Student: The target is a YlbF family regulator from a Clostridiales bacterium: MPEEKTTETAILQMAGSLGRLIREDERYAKLTAAQNAYREDEELNRLIAEYNAQQTALSAAYAEKDRDNDAIRSIDARINTLYMEITENENYKNYVEAKELFDALISEVNDEIMFNITGEYPHHCGGECSGCSGCG

The starting nanobody, numbered sequentially like the target, is: QVKLQESGGGLVQPGESLTLSCAVSVRLDSLSSVGWYRQAPGKQREMVASILLEILTRYLDSVKGRFTVSRDNTKNTVKLQMNSLKPEDTAIYYCNARRSGGGSSYDYWGQGTQVTVSS

Modelled complex:
Amino acid sequence: MPEEKTTETAILQMAGSLGRLIREDERYAKLTAAQNAYREDEELNRLIAEYNAQQTALSAAYAEKDRDNDAIRSIDARINTLYMEITENENYKNYVEAKELFDALISEVNDEIMFNITGEYPHHCGGECSGCSGCG
Amino acid sequence: QVKLQESGGGLVQPGESLTLSCAVSVRLDSLSSVGWYRQAPGKQREMVASILLEILTRYLDSVKGRFTVSRDNTKNTVKLQMNSLKPEDTAIYYCNARRSGGGSSYDYWGQGTQVTVSS
Repeated sequence: MPEEKTTETAILQMAGSLGRLIREDERYAKLTAAQNAYREDEELNRLIAEYNAQQTALSAAYAEKDRDNDAIRSIDARINTLYMEITENENYKNYVEAKELFDALISEVNDEIMFNITGEYPHHCGGECSGCSGCG
Repeated sequence: QVKLQESGGGLVQPGESLTLSCAVSVRLDSLSSVGWYRQAPGKQREMVASILLEILTRYLDSVKGRFTVSRDNTKNTVKLQMNSLKPEDTAIYYCNARRSGGGSSYDYWGQGTQVTVSS
């Protein structure tokens, strides 16, 4: 069947072309690889599982009628150690970095689209604008 | 833009529980973190609970074991279960989301919901 071209079809065709370019971008490949490495890291997954179990144990310890403050302190110390080990894990760090880079690409693409619609780039509140109501 | 809408605040007695909910206008998996902050009168806003990359939960020391943050990706909501509430938990609670982009991060905030624990 011959292709019909309309304004709607042209918009979707351009969106498809954009999606294919993003799919082939190195930042998407790095994100996918980092996700797979993260999922397959048995030590990291063991640390995360224990982290979650210790959070549950902490809640249970606080719920006891006769609290054991030494046990609570011990569980909390273990949680802090696990947090440090997880956040220092190379696969975790690579996933954080890859996601930040890919999200930055998507944000820039969206900003460019909005600029070409409205004539202005969207204004983003940076990390300095705490409680900002006038950004944007 | 990310829009956040809190609900569930109110007045409670010490020892009681509340559940705060935050409706988020985008997919939660598009965010680098989601969570809850609070600000009591005359104090700086402080992190109460957060979920980093849908994986790690962190809590303010004074709420550990009493508060639980969770998310529902189907409903695009973030919840804060607050148990064993104390007068010092009285504050405006804000939903927060963070999205990274272009070497900087963007914070988005809800309008806040008041939680008051009577003394």

All structures and effects here come from computed predictions of the interface, not from measurements.

The first candidate is L52E+G101Q+Y106V. Binder Leu52 grazes target Tyr83 and Tyr92, Gly101 has no steady partner, and Tyr106 rests on target His124. Is the result a weaker binder?

Tutor: No, it is predicted to be stronger and becomes the current lead. Glu52 hydrogen-bonds to target Tyr83 and Gln101 to target Ser107, while Gln101 and Val106 both meet target His124. The new hydrogen bonds plausibly help, though no replacement is isolated.

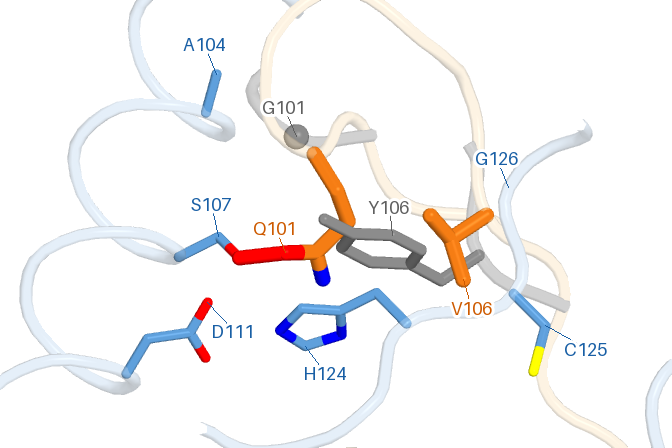
Y106V+G101Q near target Ser107 and His124, with old side chains gray, new ones orange and target residues blue. The close-ups each come from a single predicted structure, whose polar contacts are dashed; only those that persist from model to model count as bonds in the text.

Student: Leu53 lies against target Tyr95, Val96 and Lys99, Thr57 makes backbone hydrogen bonds with target Tyr51 and Gln55, and Gln101 bonds to target Ser107. Does L53G+T57I+Q101R give the target a stronger partner?

Tutor: No, a far weaker one in the prediction, with no reliable placement. Glycine removes a hydrophobic side chain from the interface, a plausible cost, but the other replacements may contribute.

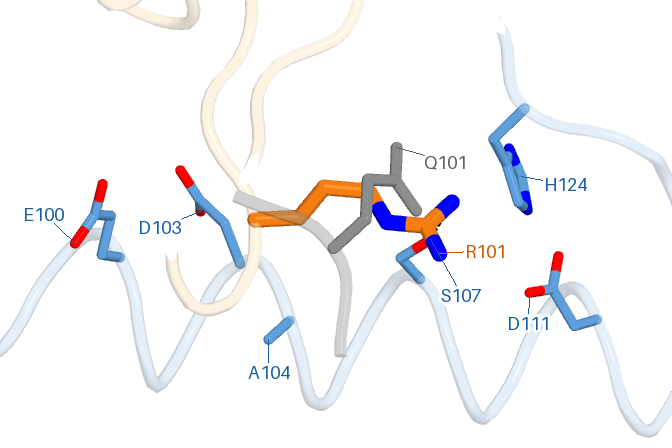
Q101R near target Ser107, Asp111 and His124.

Student: Ser30 skims target Lys99 and Asp103, and Val106 touches target His124. Does S30H+V106L raise, lower or preserve binding?

Tutor: It lowers predicted binding. Both positions keep similar contacts, but the binder shifts. Trp109 gains target Glu128, while Leu53 loses target Tyr95 and Leu56 loses target Tyr92. That lost packing may explain the drop.

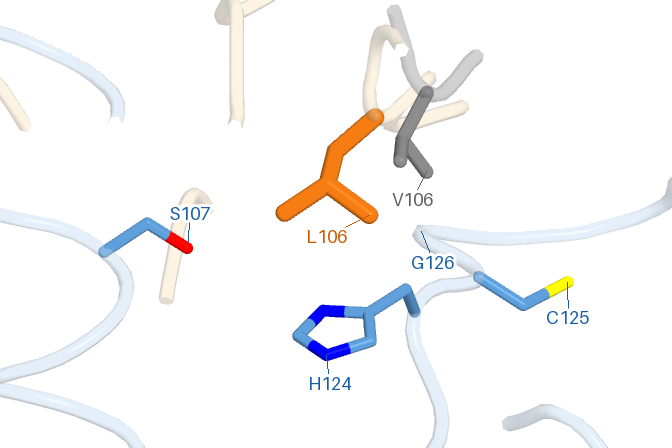
V106L beside target His124, Cys125 and Gly126.

Student: Leu56 nestles among target Tyr51, Tyr83, Ile86 and Tyr92, and Arg58 leans on that same Tyr83. Does L56V+R58K weaken the binder?

Tutor: Yes, it is predicted to be far weaker, and its position becomes uncertain. Valine may be too short for this largely aromatic pocket, although its effect is not separated from the lysine's.

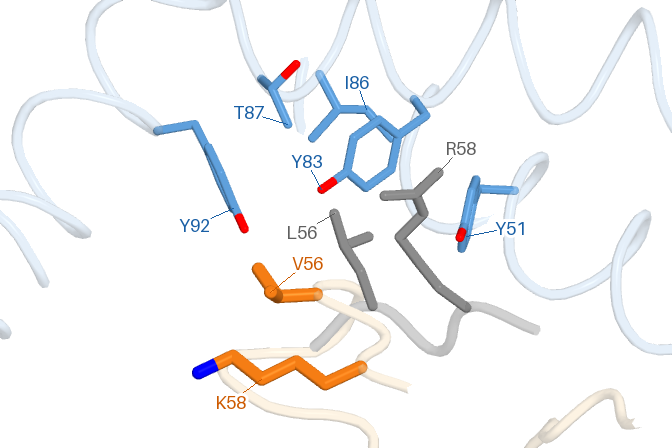
L56V+R58K among target Tyr51, Tyr83, Ile86 and Tyr92.

Student: Does R58L+S105R make a stronger partner than the current lead? Arg58 touches target Tyr83, and Ser105 has no lasting contact.

Tutor: No, a roughly equivalent one by prediction, so it is not kept. Leu58 still meets target Tyr83 and Arg105 forms a salt bridge with target Glu100, but binder Glu52 loses its hydrogen bond. Gain and loss may cancel.

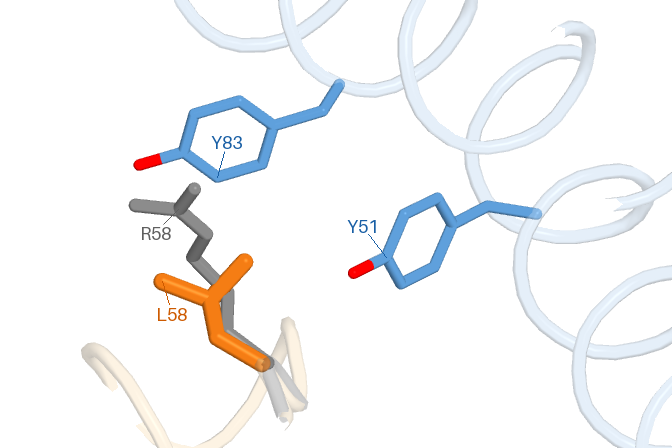
R58L beside target Tyr51 and Tyr83.

Student: Leu31 brushes target Lys99, Ile55 sits against target Tyr38 and Ile48, and Arg58 against target Tyr83. Which way does L31P+I55V+R58A move binding?

Tutor: Predicted binding falls. Val55 loses target Tyr38 and Ala58 loses target Tyr83, while Pro31 stays peripheral. The binder shifts, and its Asp29 gains a salt bridge with target Lys99 but nears the like-charged target Asp103. The smaller side chains probably surrender useful packing.

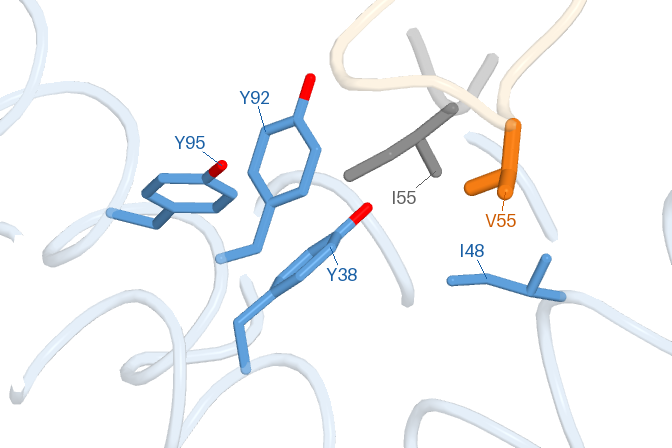
I55V near target Tyr38 and Ile48.

Student: Binder Ser32 has no regular contact with the target. Does S32V make a weaker binder?

Tutor: Yes, weaker as modelled. Val32 only grazes target Lys99, so the contacts do not explain the loss.

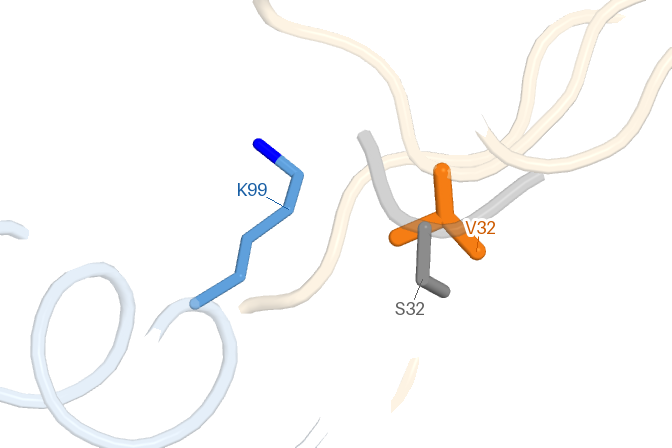
S32V near target Lys99.

Student: Glu52 bonds to target Tyr83, Ser100 touches target Glu100, and Val106 touches target His124. Does E52I+S100W+V106Y offer a stronger partner?

Tutor: No, predicted binding is about equal, and the current lead stays. Ile52 gives up the hydrogen bond, Trp100 makes one with target Glu100, and Tyr106 spreads across target His124, Cys125 and Gly126. The added contacts may only repay the lost bond.

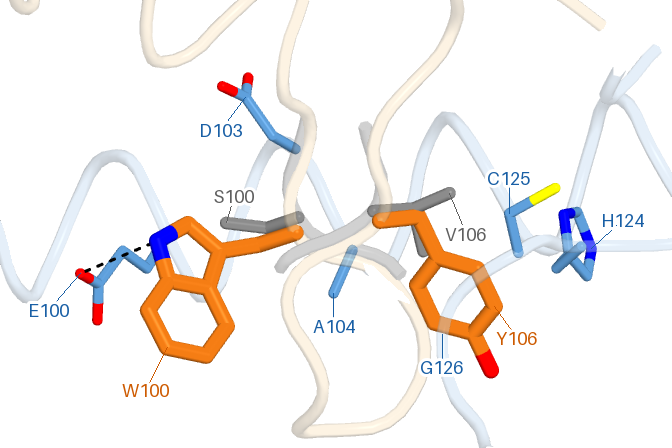
S100W+V106Y near target Glu100, Asp103 and His124.

Student: Leu53 contacts target Tyr95, Val96 and Lys99. Does L53F raise, lower or preserve binding?

Tutor: It raises predicted binding and joins the current lead. Phe53 lies against target Val96, Lys99 and Glu100. Its broad ring probably covers this helix better, since even charged side chains offer carbon stems for packing.

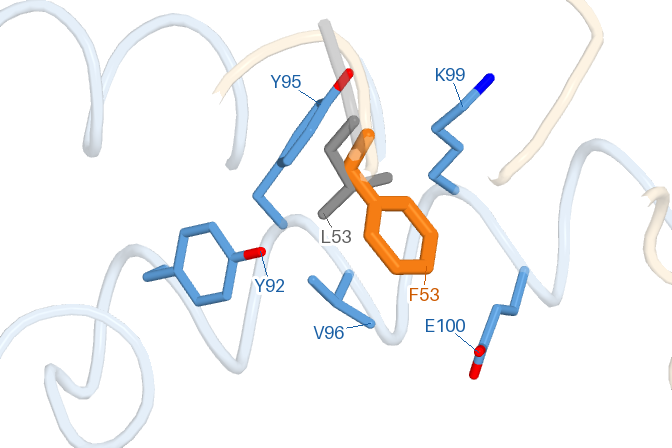
L53F near target Tyr95, Val96, Lys99 and Glu100.

Student: Ser30 lightly touches target Lys99 and Asp103, while the binder's own Arg99 has no steady partner. Does S30R+R99K weaken binding?

Tutor: No, binding is predicted to strengthen, and both enter the current lead. Arg30 forms a salt bridge with target Asp103 and lies along target Phe102 and Ile106, which may outweigh its closeness to the positive target Lys99. Binder Lys99 meets target Ser107, Gln1 gains target Pro122, and Ser100 gains target Asp103. Either replacement could be responsible.

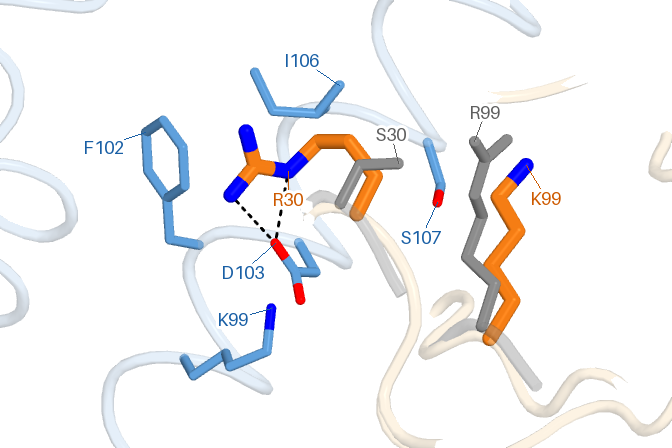
S30R+R99K near target Phe102, Asp103, Ile106 and Ser107.

Student: Glu54 skims target Tyr95 and Lys99, and Val106 now only brushes the target's His124 loop. Does E54K+V106Y give a stronger partner?

Tutor: No, a much weaker one is predicted, without a dependable pose. Tyr106 is tolerated in earlier designs, so suspicion falls on Lys54, which may be repelled by target Lys99.

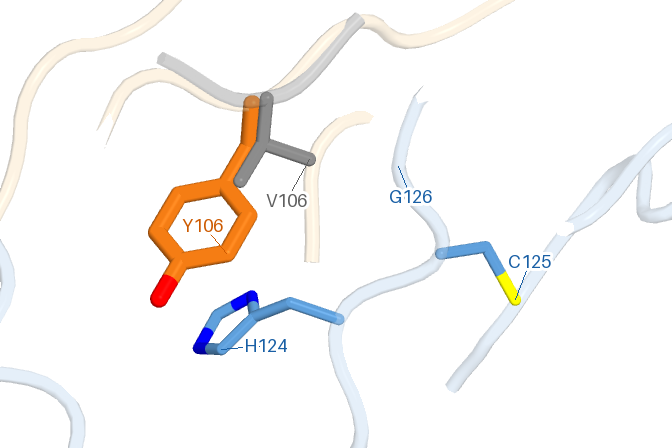
V106Y, laid onto the earlier design's pose, beside target His124, Cys125 and Gly126.

Student: Arg58 rests on target Tyr83, and Gln101 now hydrogen-bonds to target Asp111 and touches target His124. What does R58L+Q101H do to binding?

Tutor: It roughly preserves predicted binding, and the current lead stands. Leu58 and His101 keep those contacts, and His101 adds target Ser107. Binder Glu52 loses its hydrogen bond and Gln1 its contact, but binder Asp61 no longer sits near the like-charged target Asp76, so the changes may balance.

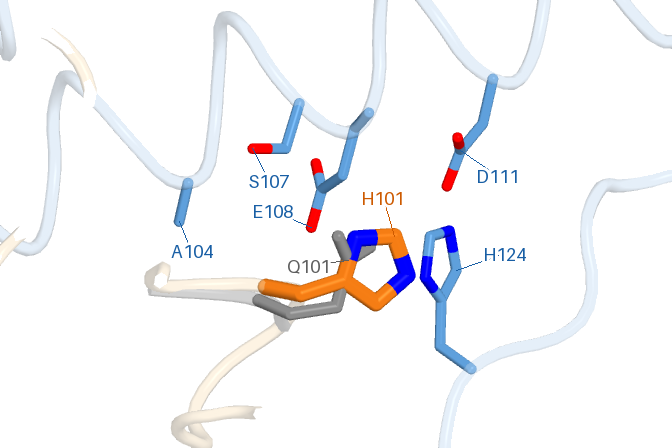
Q101H near target Ser107, Asp111 and His124.

Student: Leu31 grazes target Lys99 and Asp103, Tyr59 lies against target Gln55, and Asp107 brushes target Gly126. Is L31E+Y59I+D107S a weaker binder?

Tutor: Yes, far weaker in the prediction, and it docks differently. Glu31 meets target Tyr38 and Tyr95 and forms a salt bridge with target Arg39, while binder Ile59 and Ser107 lack steady partners. The new bridge apparently cannot compensate for leaving the earlier arrangement.

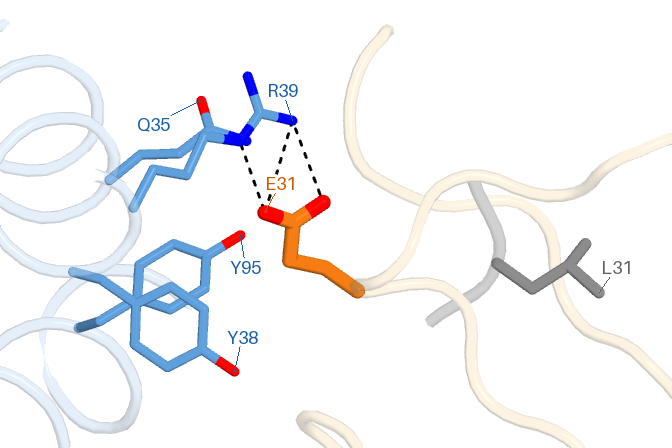
L31E near target Tyr38, Arg39 and Tyr95, with the old binder laid onto the new pose.

Student: Phe53 covers target Val96, Lys99 and Glu100. Ser100 fits against target Glu100, Asp103 and Ala104, with a backbone hydrogen bond to target Ser107. Does F53W+S100Y make a stronger partner?

Tutor: No, a far weaker one as computed. Trp53 keeps the same neighbors, but Tyr100 retains only target Glu100, and Arg30 loses its salt bridge with target Asp103. The added bulk may disturb the fit, though an earlier candidate tolerates Trp100, so size at that position alone is not a sufficient explanation.

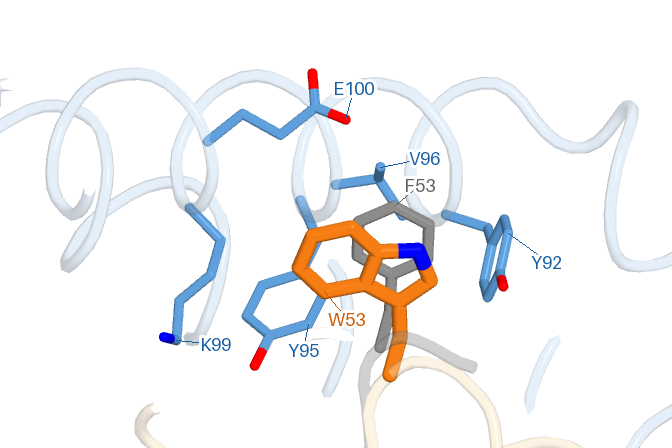
F53W near target Val96, Lys99 and Glu100.

Student: Asp29 has a backbone hydrogen bond with target Lys99. Does D29N raise, lower or preserve binding?

Tutor: Predicted binding is about preserved, and the replacement is not kept. Asn29 makes the same bond, which suggests that the negative charge is dispensable.

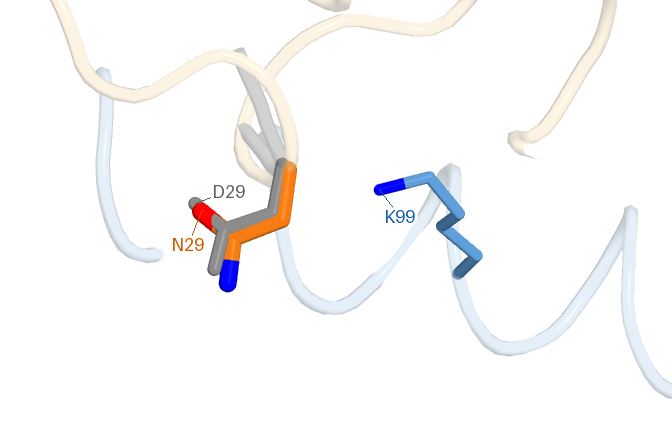
D29N beside target Lys99.

Student: Which design comes out best overall?

Tutor: The one carrying S30R+L52E+L53F+R99K+G101Q+Y106V, which has a confidently modelled interface and is predicted to bind far better than the start: QVKLQESGGGLVQPGESLTLSCAVSVRLDRLSSVGWYRQAPGKQREMVASIEFEILTRYLDSVKGRFTVSRDNTKNTVKLQMNSLKPEDTAIYYCNARKSQGGSSVDYWGQGTQVTVSS

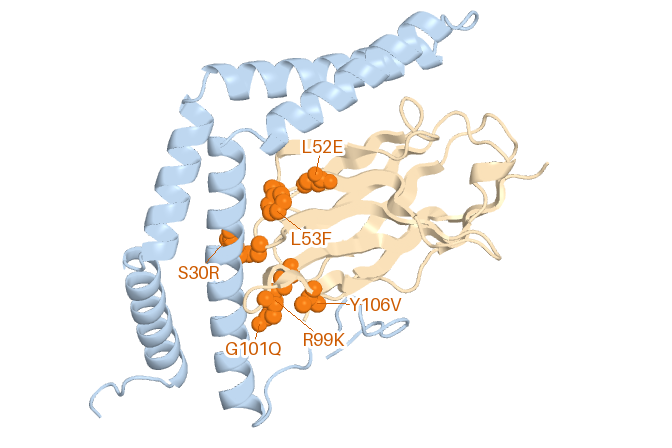
The whole final complex, with the target pale blue, the binder pale orange and side chains that differ from the start as orange spheres.

Student: What does this target want from a binder?

Tutor: The predictions favor a hydrophobic CDR2 against the target's tyrosine-rich helices, with phenylalanine at 53, the only gain traced to a single replacement, and full-sized aliphatic side chains at 55 and 56. Binder Thr57 and Tyr59 hold target Gln55 alongside.

Around that core, they favor matched polar partners: Arg30 with target Asp103, Glu52 with target Tyr83, Lys64 with target Asp76, and glutamine or histidine at 101 with target Asp111. Binder position 58 accepts arginine or leucine, and 29 accepts aspartate or asparagine.

They disfavor valine at binder position 32. Less certainly, because those replacements come in groups, they also disfavor shrinking 53, 55 or 56, placing a positive charge at 54, and enlarging 53 and 100 together.